Client: The target is a DUF6916 domain-containing protein from Alphaproteobacteria, and the binder is a nanobody, numbered sequentially.

Target: MYENVLPVTMEEFEPYLGRTFNVQNTDVAVELKLVEIEDSTKGRPWPRDLPKPFLMIFSGPPERILLEGLRVLHLPGGPTFQLYVIPILTHDPSSTGQQYQVVIN

Starting design: QVQLQESGGGSVQAGGSLTLSCAASGYTSSLFAMGWFRQAPGKENEGVAAITVPVGRTTYADSVKGRFTISRDNAKDTVYLRMNSLKPEDTAIYYCASTTTVLIYGLPFDYWGQGTQVTVSS

Structure prediction before any mutation:
Amino acid sequence: MYENVLPVTMEEFEPYLGRTFNVQNTDVAVELKLVEIEDSTKGRPWPRDLPKPFLMIFSGPPERILLEGLRVLHLPGGPTFQLYVIPILTHDPSSTGQQYQVVIN
Amino acid sequence: QVQLQESGGGSVQAGGSLTLSCAASGYTSSLFAMGWFRQAPGKENEGVAAITVPVGRTTYADSVKGRFTISRDNAKDTVYLRMNSLKPEDTAIYYCASTTTVLIYGLPFDYWGQGTQVTVSS
Repeated sequence: MYENVLPVTMEEFEPYLGRTFNVQNTDVAVELKLVEIEDSTKGRPWPRDLPKPFLMIFSGPPERILLEGLRVLHLPGGPTFQLYVIPILTHDPSSTGQQYQVVIN
Repeated sequence: QVQLQESGGGSVQAGGSLTLSCAASGYTSSLFAMGWFRQAPGKENEGVAAITVPVGRTTYADSVKGRFTISRDNAKDTVYLRMNSLKPEDTAIYYCASTTTVLIYGLPFDYWGQGTQVTVSS
């Protein structure tokens, strides 16, 4: 019938900071590294009964741009994640790759 | 990829206690959450309790809050459900379940055990 589906929290992703995920079901292999997790509620009140939104920033190869979409990311030796991945512009001179945003509401 | 084995079911008088165990085996490094579901005769399957692996966050159904406690062995891939103050309406088959795929909207349970019967008599 229905399952008790838990919302995921920012804290549950923190152990994966710095880890590299494999994007599945692409024509060419793409690896994304989780480089940042950020609380999206900064300075705003948030209802206690709702999961807090957050965002994650992934970095991937500069020569291989993923279009916006729902992607399956596999952490080697770990779980699988189905996430909506949005390419974003970066101007950081120290950046070595293409960055992506994942928003969790 | 993951197998789940429940144990600890049985019969108990109302007001009594039982502890269920669920041992995970196989590709347990993929576990993100584990939990307990139950199905009473003629009723739909319902979630009872769940715990996440990365940080141990717990959730409970309203009908069991304050009476049931889910926990995970910090060294093993085993979860427990301590059930206190049992009532006849807790009578059900209890299933262990696990999440290995995280969705943007939550944690579905994709691997299931065979179930263990809990019977609470008046």

How does the nanobody sit?

Consultant: All structures and binding changes here come from a prediction model, not from measurement. In CDR3, T100, V102 and I104 form backbone hydrogen bonds with the target's T80–Q82 strand, and L107 rests against target L6 and V8. In CDR2, R57 makes a salt bridge with E12 on a target helix. In CDR1, F32 lies against target V8, E12, Y16, P79 and F81.

Client: What does L103->E do in CDR3?

Consultant: Predicted binding is stronger, and this becomes the working design. Leucine lies against target Q82, whereas glutamate only grazes it. A polar side chain may suit that polar neighbour, but no new contact explains the gain.

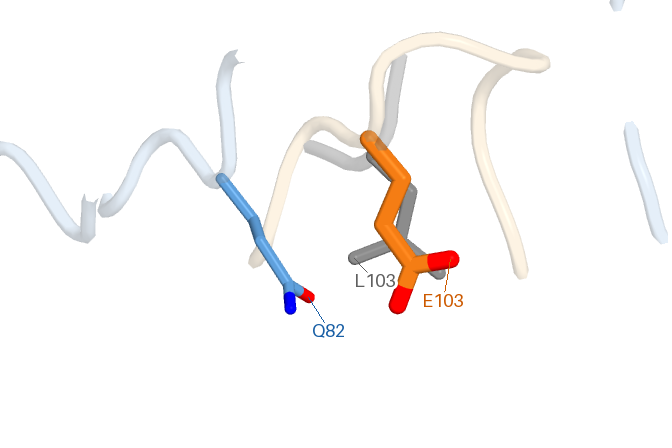
L103->E beside target Q82, with the old side chain gray, the new one orange and target residues blue. Only one of the repeated predictions is pictured each time, with dashes for its possible hydrogen bonds; the text counts only contacts that most of the models share.

Client: And R57->L/P108->T?

Consultant: The modelled interaction gets weaker. Leucine cannot reproduce arginine's salt bridge with target E12 or its hydrogen bond to the P7 backbone, a plausible cause. However, T108 also gives up proline's light contact with target N4 and V5, and the binder's F32 loses V8 and Y16.

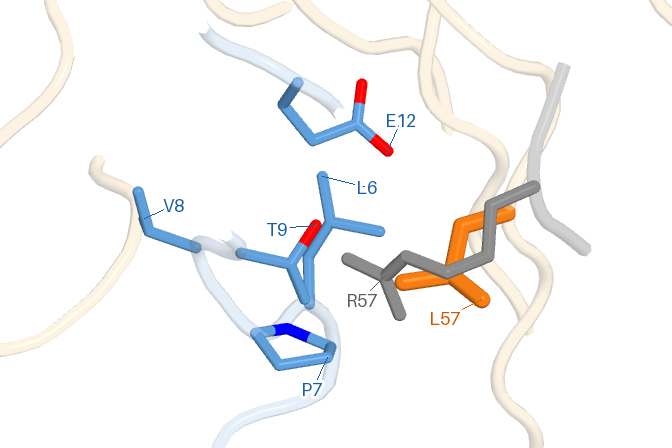
R57->L with target L6, P7, T9 and E12.

Client: What about V55->I/F109->I?

Consultant: This variant is more likely to bind, by the model, and both substitutions are carried forward. In CDR2, residue 55 shifts along the target helix from E12 and P15 to E11 and E12. In CDR3, I109 loses phenylalanine's contact with target L6, and L107 loses its backbone bond to that residue. These contacts offer no clear reason for the improvement.

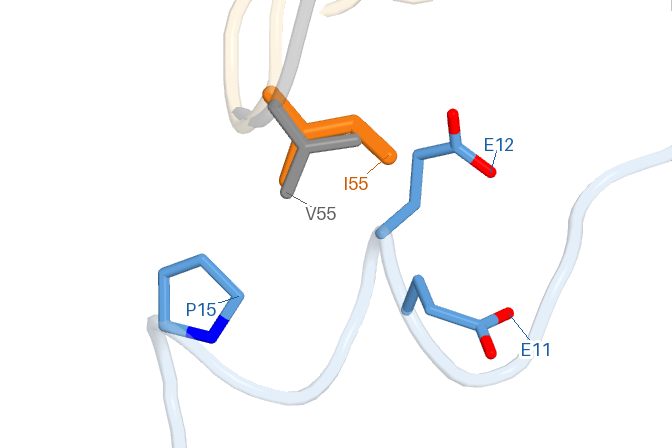
V55->I with target E11, E12 and P15.

Client: How does I55->V/T101->G/Y105->R fare?

Consultant: Predicted binding is far weaker, and the model cannot place the binder reliably. Beforehand, T101 only brushes target T80 and Y105 has no lasting partner. Valine at 55 is tolerated in earlier designs, so suspicion falls on the CDR3 substitutions. Glycine might loosen the segment that pairs with the target strand.

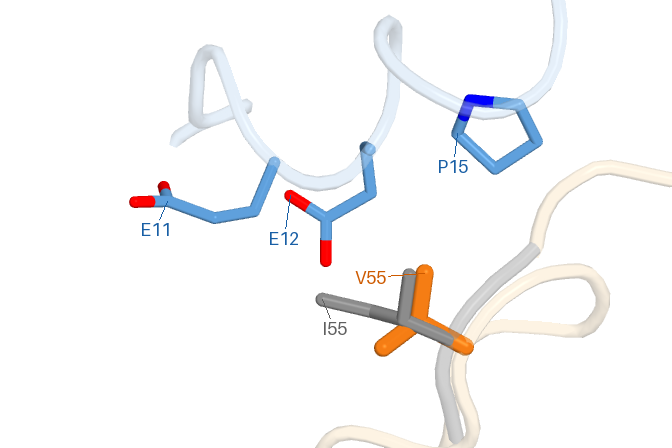
I55->V near target E11, E12 and P15, with the variant laid onto the earlier pose.

Client: And S29->H/R57->W/L107->M?

Consultant: The modelled interaction weakens sharply, leaving no trustworthy arrangement. Three contacting side chains change together: S29 bonds to the target's G77 backbone, R57 pairs with E12, and L107 covers L6 and V8. Tryptophan cannot make the salt bridge, but the blame cannot be divided.

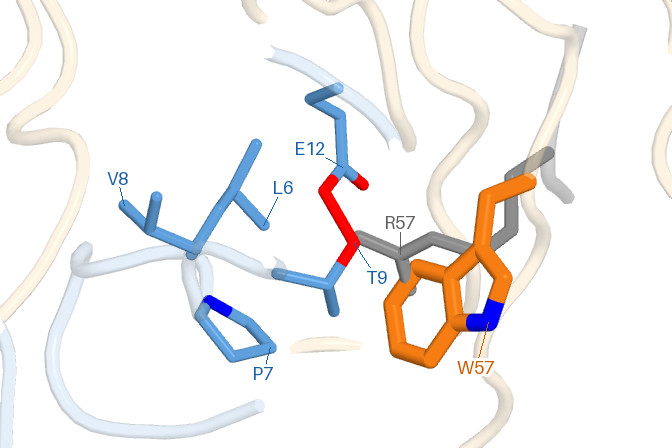
R57->W with target L6, P7, T9 and E12.

Client: What happens with V102->F/Y105->F/G106->V?

Consultant: It is much less likely to bind, by the model, and its placement is uncertain. V102 sits against target F81 while its backbone bonds to T80 and Q82, so a large ring might crowd that pairing. Y105 and G106 have no stable contacts to lose, though replacing glycine could restrict the loop.

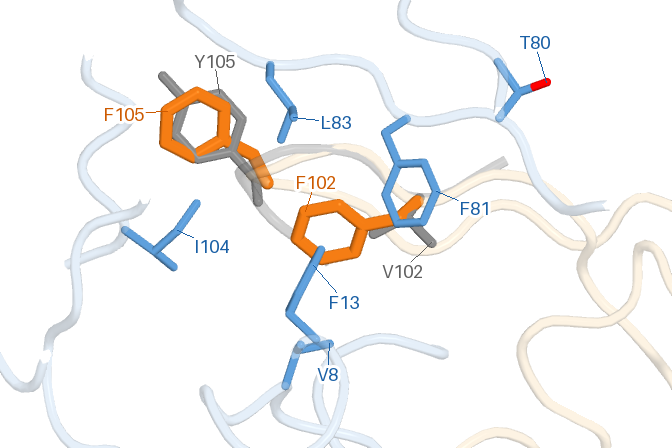
V102->F/Y105->F with target V8, T80, F81 and L83.

Client: And R57->K/L107->F/I109->L?

Consultant: Predicted binding drops steeply, with no dependable binding mode. Lysine keeps the charge facing target E12 but lacks arginine's reach and forked tip, and phenylalanine is bulkier than the leucine against L6 and V8. Either could matter, as could the change at 109, despite its lack of a persistent contact.

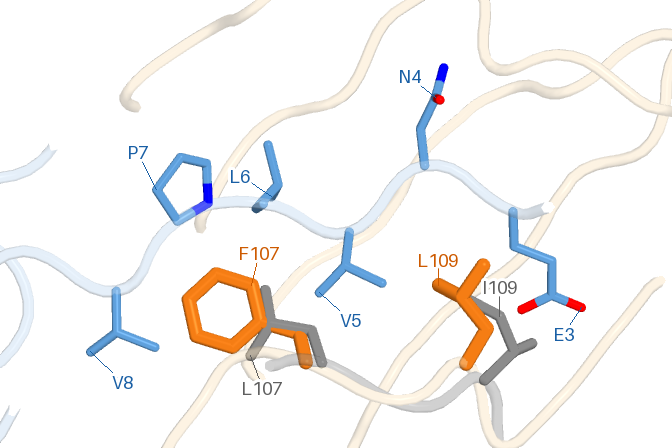
L107->F/I109->L along target E3 to V8.

Client: What about S30->P/T100->R/V102->M?

Consultant: The modelled interaction is far weaker, and no convincing complex emerges. T100 and V102 are beta-branched, a shape that favors strands, so replacing both may undermine their backbone bonds to the target strand. Proline could also reshape CDR1, where S30 skims target G78 and P79.

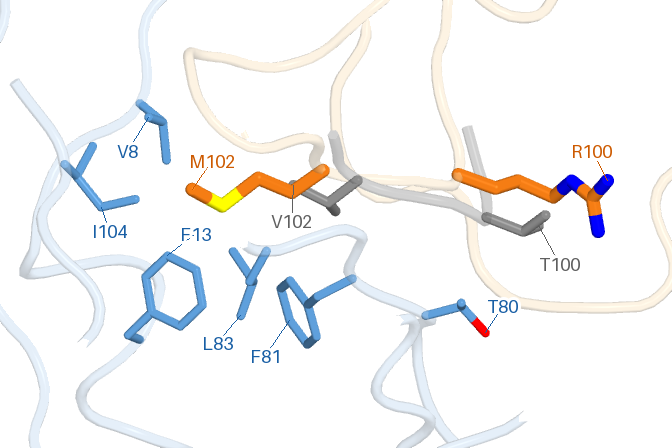
T100->R/V102->M with target V8, T80, F81 and L83.

Client: What does G106->W do alone?

Consultant: It weakens predicted binding. Neither glycine nor tryptophan holds a target contact here, and the binder's I104 loses its backbone bond to target Q82. The bulky residue may disturb the loop without finding a partner in return.

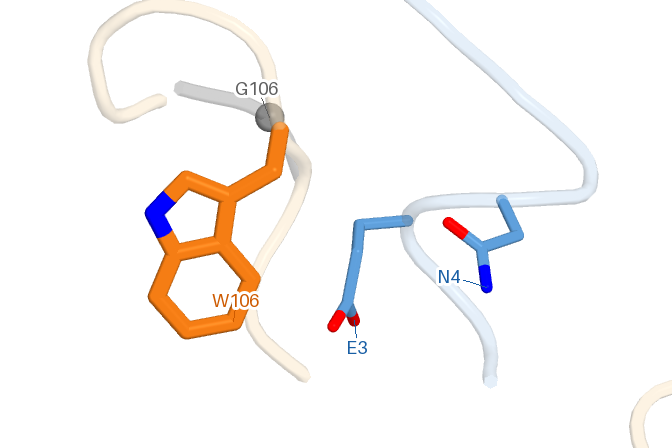
G106->W near target E3 and N4.

Client: And the reversal I109->F?

Consultant: The variant is less likely to bind, by the model. Yet phenylalanine regains target L6, the binder's L107 recovers its backbone bond there, and F32 again reaches target Y16. This isolates a preference for isoleucine at 109 that the contacts do not explain.

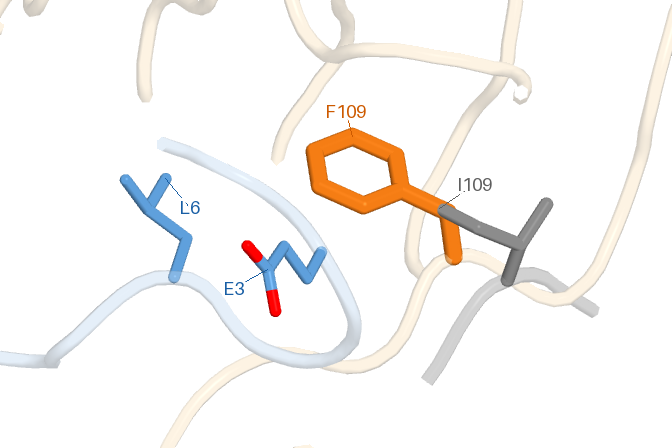
I109->F with target E3 and L6.

Client: How about L107->I?

Consultant: The modelled interaction gets weaker. Both isomers contact target L6 and V8, so the difference may lie in shape: isoleucine branches closer to the backbone and could fit this hydrophobic patch less comfortably.

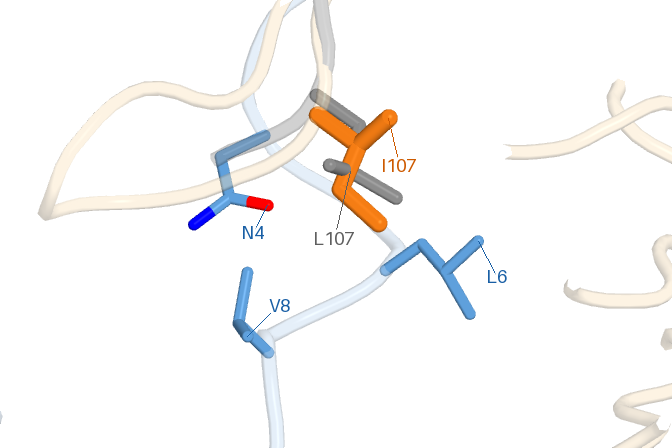
L107->I with target N4, L6 and V8.

Client: And E103->F/L107->I?

Consultant: Predicted binding is far weaker. F103 lies against target Q82, as glutamate does in the working design, while I107 keeps L6 but loses V8. Since L107->I is already unfavorable alone, this says little about phenylalanine by itself.

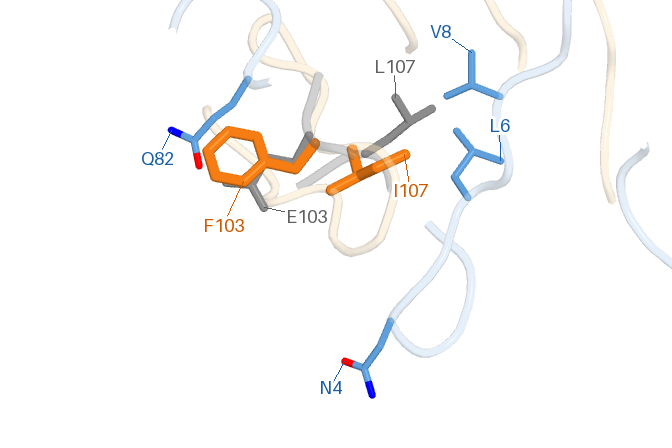
E103->F/L107->I with target L6, V8 and Q82.

Client: What about S29->N in CDR1?

Consultant: Binding is predicted to weaken. Serine's hydrogen bond to the target's G77 backbone gives way to glancing contact with G77, G78 and P79. The longer amide probably cannot match the short hydroxyl's geometry.

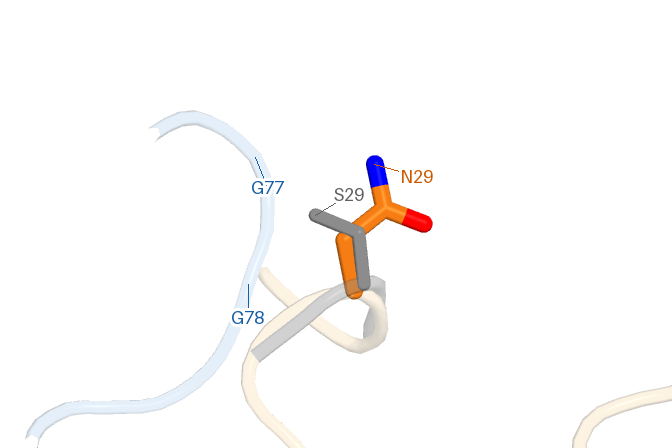
S29->N beside target G77 and G78.

Client: And Y105->R/L107->I?

Consultant: By the model, binding becomes much less likely. Arginine only brushes target V5, adding little over the unengaged tyrosine. I107 gains a backbone bond to target L6 but again loses V8, so poorer coverage of that patch may contribute.

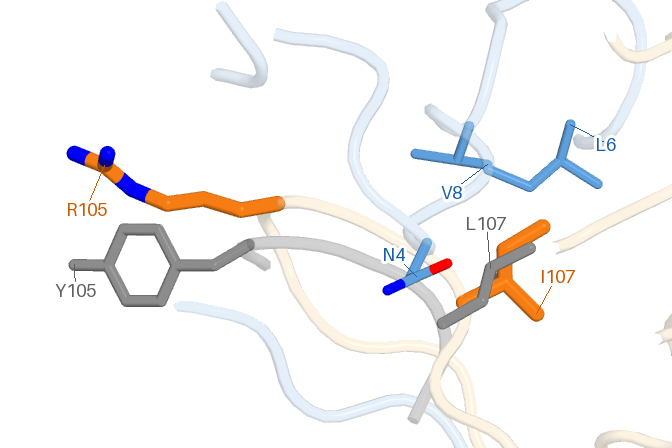
Y105->R/L107->I with target N4, L6 and V8.

Client: What does R57->I do?

Consultant: Predicted binding falls sharply, and the model finds no reliable placement. Isoleucine removes the positive charge that pairs with target E12. As a lone substitution, it shows that R57 matters to the prediction, probably through that salt bridge.

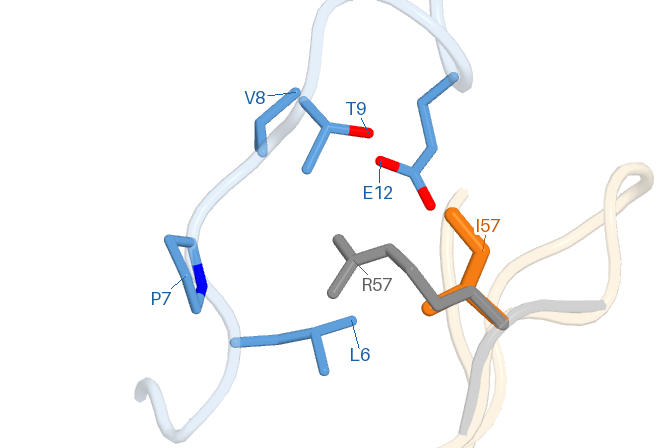
R57->I near target P7, T9 and E12, with the variant laid onto the earlier pose.

Client: And I55->H?

Consultant: The modelled interaction becomes far weaker, with the binder's position unresolved. Isoleucine rests against target E11 and E12, whose side chains have nonpolar stems. A flat, polar ring may fit there less well than branched isoleucine or valine.

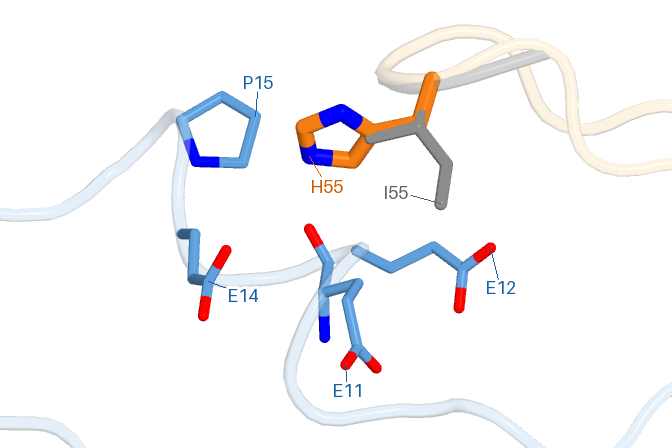
I55->H near target E11, E12 and P15, with the variant laid onto the earlier pose.

Client: What about E103->F/Y105->R/G106->W?

Consultant: Predicted binding is stronger, and all three are kept. Where tyrosine has no lasting contact, R105 lies against the target's P7, V8, P51, I104 and N105. It pairs backbone to backbone with V8 and hydrogen-bonds to the backbones of V8, K52 and N105, which suits arginine's many donors. W106 meets target N4, F103 stays against Q82, and the binder's T101 gains Q82 too, though its contacts with target Y2 through F37 and L83 through I104 disappear.

Each substitution also appears in a variant with weaker predicted binding, so they may depend on one another and on keeping L107. None earns the credit alone.

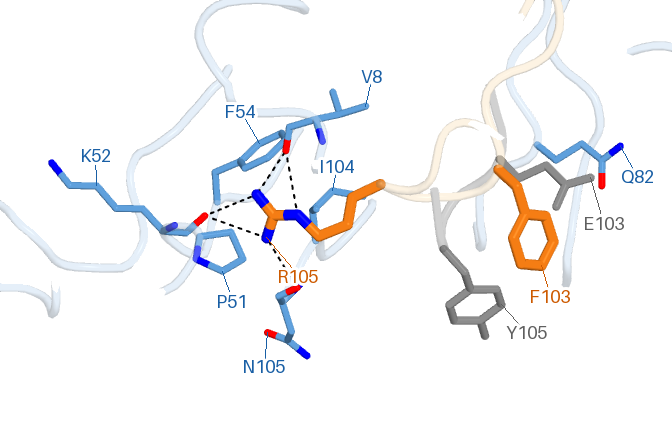
Y105->R/E103->F with target V8, P51, K52, Q82 and N105, with the old binder laid onto the new pose.

Client: Which design is best overall?

Consultant: That last one, which differs from the start by V55->I/L103->F/Y105->R/G106->W/F109->I. Its predicted binding is far stronger than the starting design's, and the model is confident in its interface.

Final design: QVQLQESGGGSVQAGGSLTLSCAASGYTSSLFAMGWFRQAPGKENEGVAAITVPIGRTTYADSVKGRFTISRDNAKDTVYLRMNSLKPEDTAIYYCASTTTVFIRWLPIDYWGQGTQVTVSS

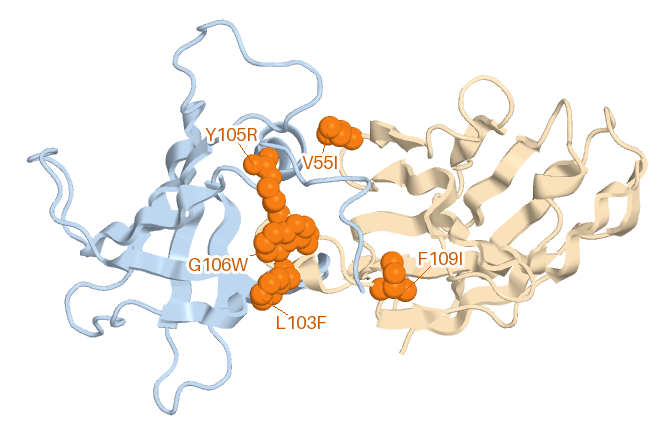
The final complex, with the target pale blue, the binder pale orange and side chains that differ from the start as orange spheres.

Client: So what does this target want from a binder?

Consultant: The predictions favor a CDR3 that pairs with the target's T80–Q82 strand through binder residues 100, 102 and 104, with beta-branched side chains retained there. They favor leucine at 107 over target L6 and V8, arginine at 57 facing E12, and a branched aliphatic residue at 55 against the helix. Aromatic F32 remains central to the interface, though it is never varied. Serine is preferred to asparagine at 29, and isoleucine to phenylalanine at 109. Arginine at 105 reaches several target backbone groups, but only does so here alongside F103 and W106.

They argue against replacing R57 or L107, even conservatively, against histidine at 55, and against tryptophan at 106 alone. Larger residues at 100 and 102 also look risky, though those appear only in combination with other substitutions.